A lone histidine sits beside a proline in one loop of this site, close to another loop rich in prolines. The target is an S-layer protein outer domain-containing protein from a Euryarchaeota archaeon, and the binder is a 122-residue nanobody. All structures and binding outcomes here are computed predictions, and none has been measured.

Target sequence: MPHAGVVARFLEEFTRDGVFDGSIVVGSPYTHGPFNTTARDSPYAVELGFFLGRLFAPRKDLIVRLDTEVKARGAGKEDMILVGGPVANIIAMDLNPHLAVNFDWKQVWRMESSRTGRPYADEQVGLIAKVPNPWNPKKVVVSLSGLHATGTMAAILGLTRQADEVLDGYRSGEEFYRVVAGQDRDGDGRPDAVSILE

Starting nanobody: QVQLVESGGGLVQAGASLRLSCAASGSLSSITILVVGWYRQAPGKQRELVAAIFTVSGYMNYADSVKGRFTISRDRAKNMVYLQMNSLKPEDTAVYYCNFLYAYNGKREESWGQGTQVTVSS

Here is the predicted structure of the unmutated complex.
């Protein structure tokens, strides 16, 4: 399986003896959150789950949780993969101020990087981030998010299909940020590859 | 890899201020510090996070019970972390612990100090 070793290392905190130990948190399919939206990018978690199923042995419990379930029980205190940005995922909204590359909507909906000073506004822009869990710093949060659903899909494609390039520079145990842009090389309206923006 | 020593605790009256200090030493050039913070533990209770600095983003996180009264800060050059505690209340009575979460040799590790007692009398 291409890229499996690189992704396994990136997700090493989610592994106990080959079993996935954590949760995938997706946006609820019902109207929720401060923007009164439904999550349109949660189905892309299926692609992620299919990929991860080749890296990890199955476990008894469900690994997918809705953001509304996590919020209702207090903040998530386990290792988590968040799918979707602050609009679609209320746990991602709570995470946002803890990211050095984060989402802003004061004037124009955009991603801003305090690392480079660059803003991004294109709908295909996605973020792959790994940070200490703000609610239990011993744990990690991986964010796979975008300005729009296409950006979230780009983050997932980057991780699952272009991990060697996308995760280049990751050092085990450290915080990580990668901004990608989805590319529609075959012209069918869906991204099929990503390019690195930072 | 990292030793932490807290100071600045003591017995004070309600409404008073204290400043806790945490001095870090050891193999500091070989680590990447991710989170620095203060925790507290009152008798018979679990240790709880009071304040933390997430070093990459710079974001400062506070427990609801201390927001507006406590301020965490860091002096990177001196390897010091501080907790300024204002308007102290009897419910702030606890042992206060400094904590560093850091990456070393590809692994995430923690260091804790031995703690400093803060007692607030009514």
């Amino acid at each position: 399986m291409p890229h499996a070793g690189v992704v396994a290392r990136f997700l090493e905190e989610f592994t106990r003896d080959g079993v996935f130990d954590g949760s995938i948190v997706v946006g609820s399919p019902y109207t929720h959150g401060p923007f009164n939206t439904t999550a349109r990018d949660s189905p892309y978690a299926v692609e992620l789950g299919f990929f991860l199923g080749r890296l990890f042995a199955p476990r008894k419990d469900l690994i997918v949780r809705l953001d509304t379930e996590v919020k209702a029980r207090g903040a998530g205190k386990e290792d988590m993969i968040l799918v979707g940005g602050p609009v679609a995922n209320i746990i991602a909204m709570d995470l946002n101020p803890h990211l050095a590359v984060n989402f802003d909507w004061k004037q124009v909906w955009r991603m801003e990087s305090s690392r480079t000073g660059r803003p991004y506004a294109d709908e295909q822009v996605g973020l792959i981030a790994k940070v200490p869990n703000p609610w239990n710093p011993k744990k990690v949060v991986v964010s796979l998010s975008g300005l729009h659903a296409t950006g979230t899909m780009a983050a997932i494609l980057g991780l699952t299909r272009q991990a060697d390039e996308v995760l280049d520079g990751y050092r085990s145990g450290e915080e990580f940020y990668r901004v990608v842009a989805g590319q529609d090389r075959d012209g069918d309206g869906r991204p099929d590859a990503v390019s690195i923006l930072e | 890899q990292v030793q932490l020593v807290e100071s600045g605790g003591g017995l004070v009256q309600a409404g008073a201020s204290l400043r806790l200090s945490c001095a870090a030493s050891g193999s500091l050039s070989s680590i990447t510090i991710l989170v620095v913070g203060w925790y507290r533990q009152a008798p018979g209770k679990q240790r709880e996070l009071v304040a933390a600095i997430f070093t990459v983003s710079g974001y400062m996180n506070y427990a609801d019970s201390v927001k507006g009264r406590f301020t965490i800060s860091r002096d990177r050059a001196k390897n010091m972390v501080y907790l300024q505690m204002n308007s102290l209340k009897p419910e702030d009575t606890a042992v206060y612990y400094c904590n560093f979460l850091y990456a070393y040799n590809g692994k995430r590790e923690e260091s804790w100090g031995q703690g400093t007692q803060v007692t607030v009398s009514s």

Numbering runs sequentially along each chain, without an antibody scheme. In the starting model, the binder's CDR2 loop covers that histidine, H98, while CDR1 and CDR3 meet the target around P137 and G173. Each candidate is built from the best design so far, the reference, and compared with it.

What does V56K do in CDR2? The candidate ranks about the same, so the reference stays. Valine rests against the target's E175, and lysine does likewise, without forming the salt bridge their opposite charges might suggest.

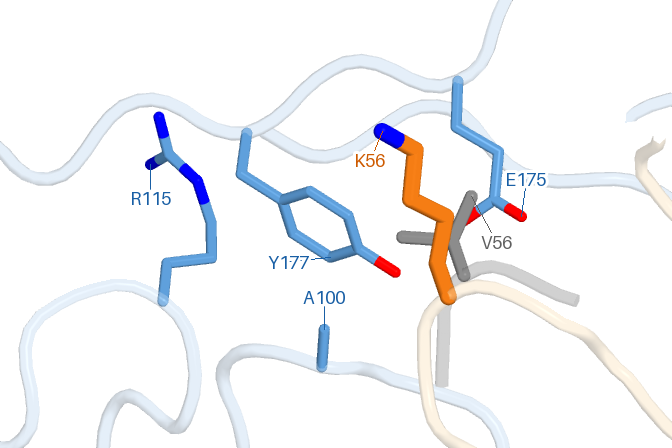
V56K, with the old side chain in gray, the new one in orange and target residues A100, R115, E175 and Y177 in blue. Dashes in these pictures mark polar contacts in a single prediction; the text follows the consensus of the predictions, so the two can differ.

How does R108G fare in CDR3? It ranks far worse. The arginine hydrogen-bonds to the backbone of the target's P137 and K138 and lies against G173. Glycine has no side chain to do either job, and the model finds no reliable placement for the binder.

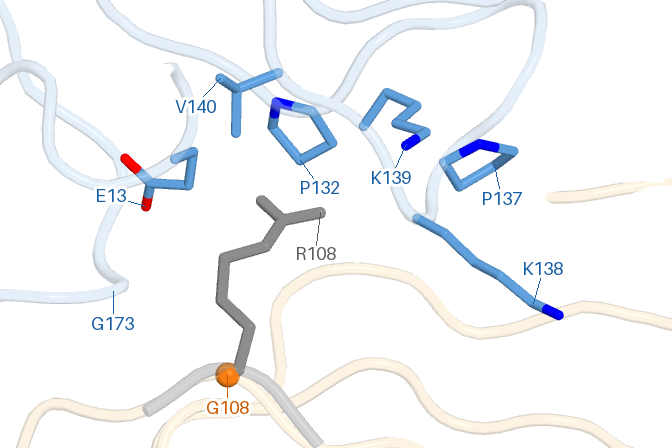
R108G laid onto the reference pose, near target P137, K138 and G173.

And Y59L, in CDR2? This candidate also ranks far worse. Tyrosine leans on the target's P97 and H98, whereas leucine leaves the docking uncertain. A branched, nonpolar side chain may be a poor match for those rings.

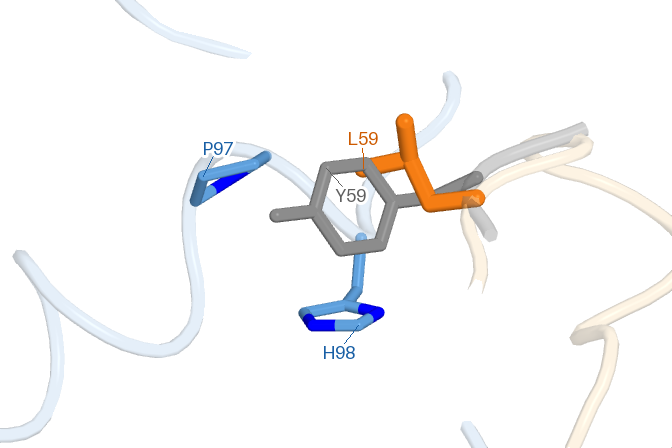
Y59L beside target P97 and H98.

What comes of L34F in CDR1? The ranking is far worse. Leucine only grazes the target's P132, G173, E174 and E175, yet with phenylalanine no convincing complex emerges. Light contact need not mean spare room for a ring.

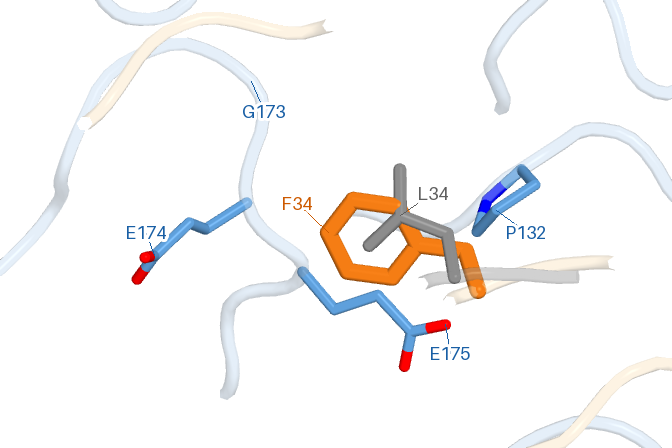
L34F with target P132, G173, E174 and E175.

Where does R108L land? It ranks far worse, with no dependable binding geometry. Leucine offers a hydrocarbon surface, but its side chain cannot donate arginine's hydrogen bonds to the target backbone, which suggests that packing alone is insufficient here.

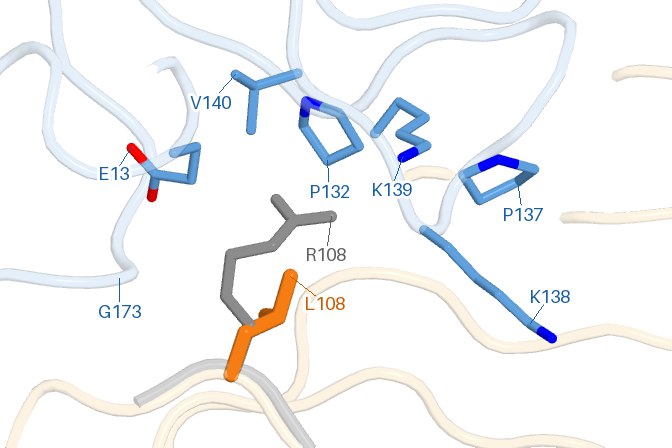
R108L overlaid on the reference pose, with target P137, K138 and G173.

What about F54H in CDR2? Histidine ranks far worse. The phenylalanine nestles among the target's H98, P132 and P134, and proline rings make good partners for an aromatic face. The smaller, more polar ring probably suits that patch less well, and the binder's position becomes uncertain.

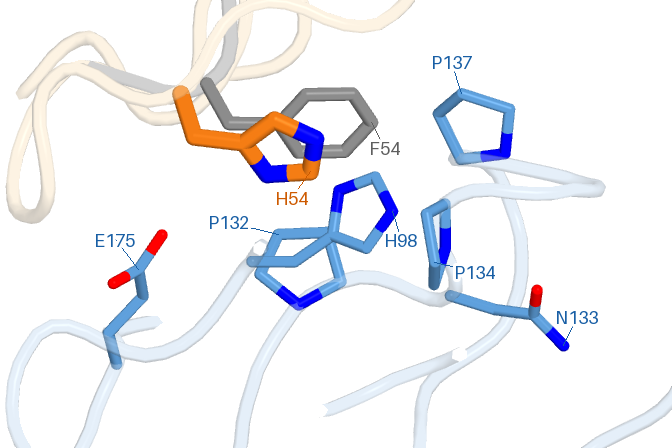
F54H among target H98, P132, P134 and P137.

How does Y59W compare? It ranks far worse than the reference. Tyrosine's fit against the target's P97 and H98 gives way to an unreliable model, perhaps because tryptophan's double ring is too bulky.

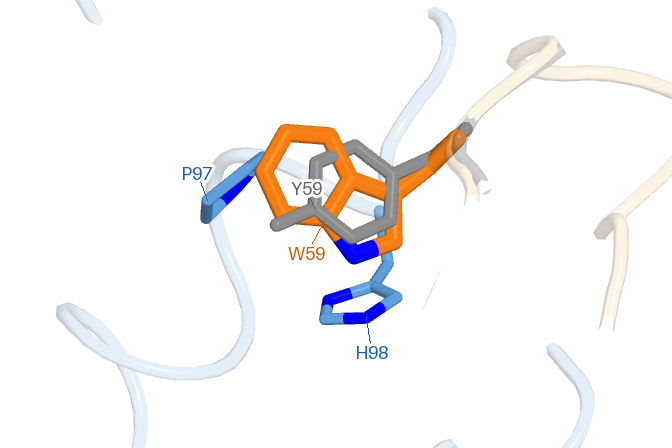
Y59W next to target P97 and H98.

What happens when S57R and R108L come together? The pair ranks far worse and cannot be docked with confidence. In the reference, the CDR2 serine hydrogen-bonds to the backbone of the target's H98 and touches L99, so both edits replace side chains that hold the target backbone. Since R108L ranks far worse alone, the effect of S57R remains unknown.

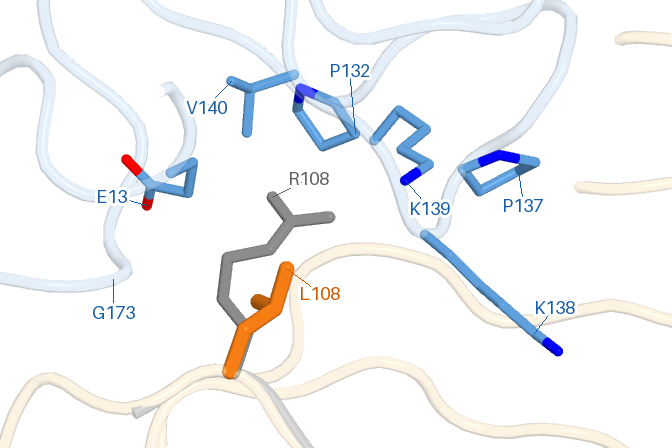
R108L from this pair, placed on the reference pose near target P137, K138 and G173.

What of N61Q in CDR2 with A103I in CDR3? Together they rank far worse, leaving no trustworthy arrangement. The asparagine brushes the target's H98 and P134, and the alanine sits against G173. Both replacements are larger, so crowding is plausible, but neither can be singled out.

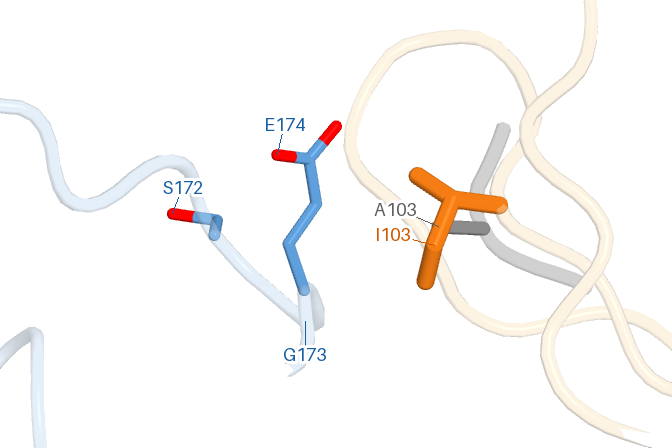
A103I with target S172, G173 and E174.

Does L34M change the ranking? Yes, it ranks far worse, and the binder again lacks a settled placement. Leucine's faint contacts with the target's P132 and G173 to E175 do not explain this. With flexible methionine faring like phenylalanine, leucine's particular shape may help organize CDR1.

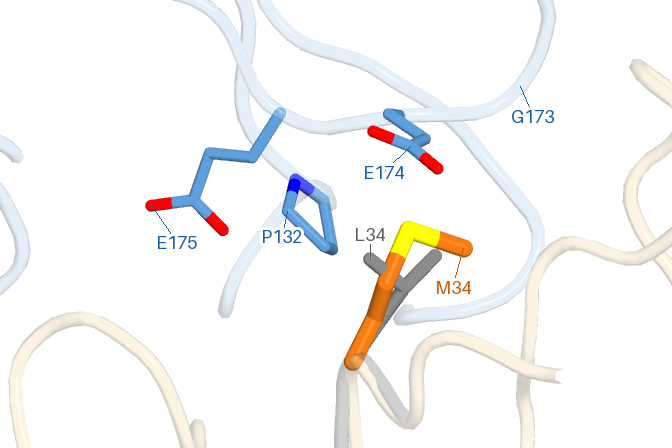
L34M near target P132, G173, E174 and E175.

How do A103Y and E110W fare together in CDR3? The candidate ranks far worse, with no credible complex. Large aromatics replace both the alanine against the target's G173 and the glutamate that forms a salt bridge with K138. Added bulk, lost charge or both could be responsible.

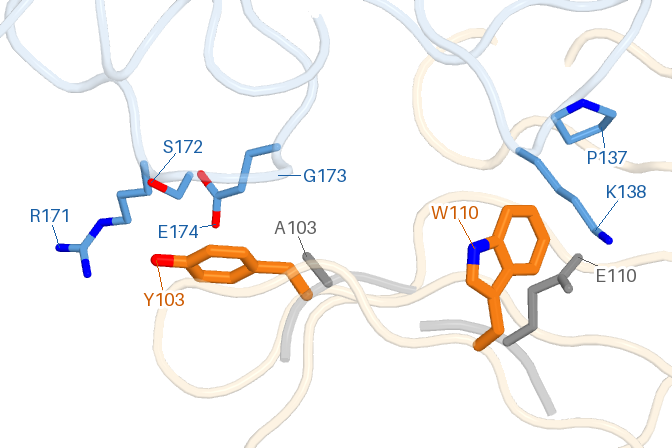
A103Y and E110W with target P137, K138, S172 and G173.

What does I33L do in CDR1? It ranks better and becomes the reference. Neither isoleucine nor leucine keeps a steady contact with the target, so the contacts do not explain the gain. An effect on loop shape is one possibility.

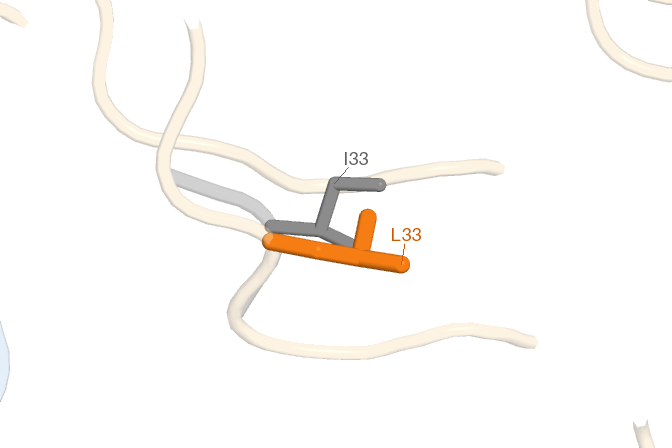
I33L, with no target residue close enough to be drawn.

Where does pairing V56A with Y59F lead? It ranks worse, and neither edit is kept. Phenylalanine preserves tyrosine's contacts with the target's P97 and H98, but alanine merely skims A100, E175 and Y177 where valine rests on E175. The binder's A103 also gains contact with the target's E174. The cost could come from looser packing at 56 or the missing hydroxyl at 59.

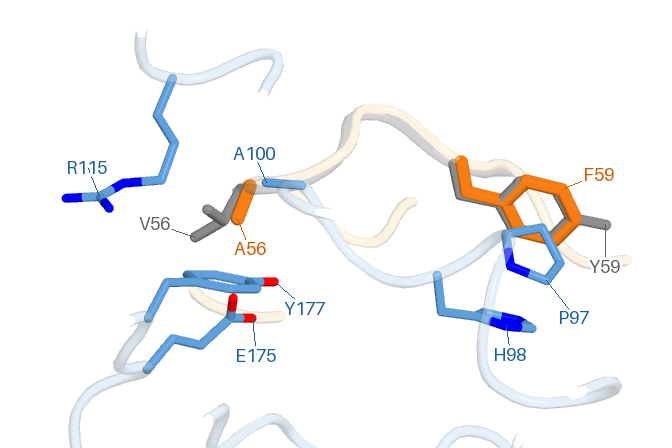
V56A and Y59F with target P97, H98, A100, E175 and Y177.

And T55V in CDR2 with G106D in CDR3? This candidate ranks better, so both edits join I33L in the reference. Position 55 has no lasting target contact before or after. At 106, glycine only brushes the target's E12, S172 and G173, while aspartate settles against S172. That contact may help, though neither edit is tested alone.

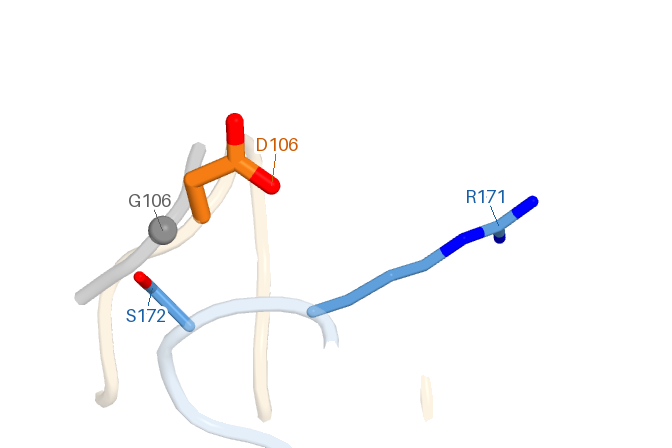
G106D beside target R171 and S172.

How does Y59S fare? It ranks better and is carried forward. Serine gives up tyrosine's contact with the target's P97 but stays against H98 and hydrogen-bonds to it, and the binder's N61 now meets H98 too. A small polar side chain may let CDR2 close around the histidine, offering a hydroxyl that leucine, tryptophan and phenylalanine lack.

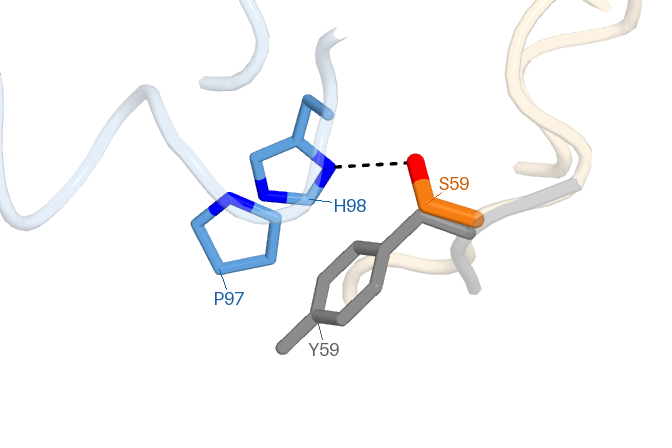
Y59S with target P97 and H98.

What does R108T do to this reference? The result ranks far worse and has no reliable docking. Arginine here hydrogen-bonds to the backbone of the target's P137 and lies along G173. Threonine can donate a hydrogen bond, but is probably too short to reach.

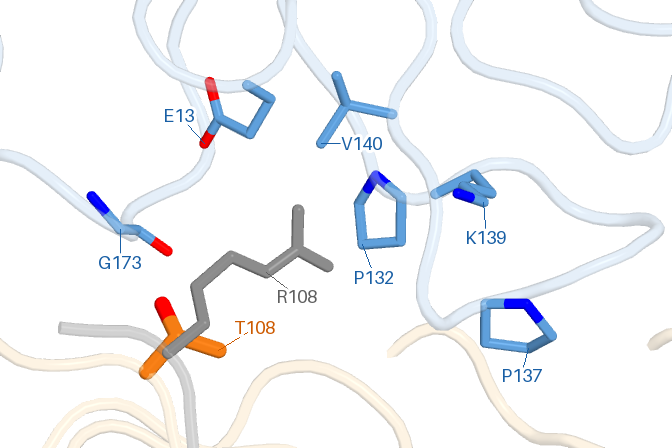
R108T laid onto the reference pose, near target P132, P137 and G173.

And R108E? Glutamate ranks far worse, leaving the reference unchanged and the candidate's placement in doubt. It reverses the charge and cannot replace arginine as a donor to the target's P137 backbone. The nearby acidic target residues E13 and E174 may also repel it.

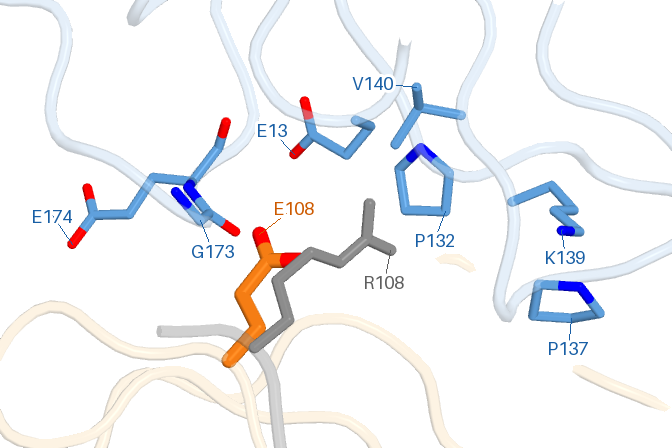
R108E overlaid on the reference pose, with target E13, P137, G173 and E174.

The best design overall carries I33L, T55V, Y59S and G106D. It ranks far better than the start, and its interface is predicted with confidence.

Final nanobody: QVQLVESGGGLVQAGASLRLSCAASGSLSSITLLVVGWYRQAPGKQRELVAAIFVVSGSMNYADSVKGRFTISRDRAKNMVYLQMNSLKPEDTAVYYCNFLYAYNDKREESWGQGTQVTVSS

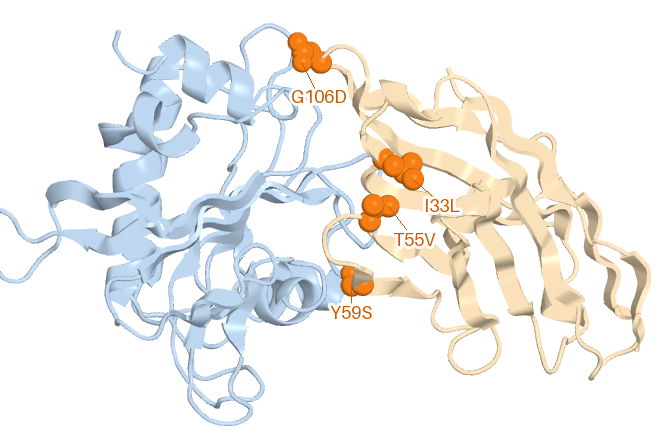
The final complex, with the target in pale blue, the binder in pale orange and side chains that differ from the start as orange spheres.

The predictions favor a binder that covers the target's prolines with nonpolar side chains. The binder's F54 lies on P132, P134 and P137, joined on this patch by its own V35, L49 and L101. Polar contacts surround them: the binder's R108 reaches the backbone of P137, its E110 pairs with K138, and its T32 hydrogen-bonds to E174. Around the target's H98, the preference is for compact polar residues, the binder's S57, S59 and N61. Its V56, against the target's E175, can also be lysine. Leucine at 33 and the V55 and D106 pair are favored too, although none is among the final model's main contacts.

The same predictions argue against replacing the binder's R108 or L34, putting histidine at 54, or using leucine or tryptophan at 59. On the weaker evidence of paired edits, they also favor keeping the charge at 110 and a small side chain at 103, where the binder meets the target's G173.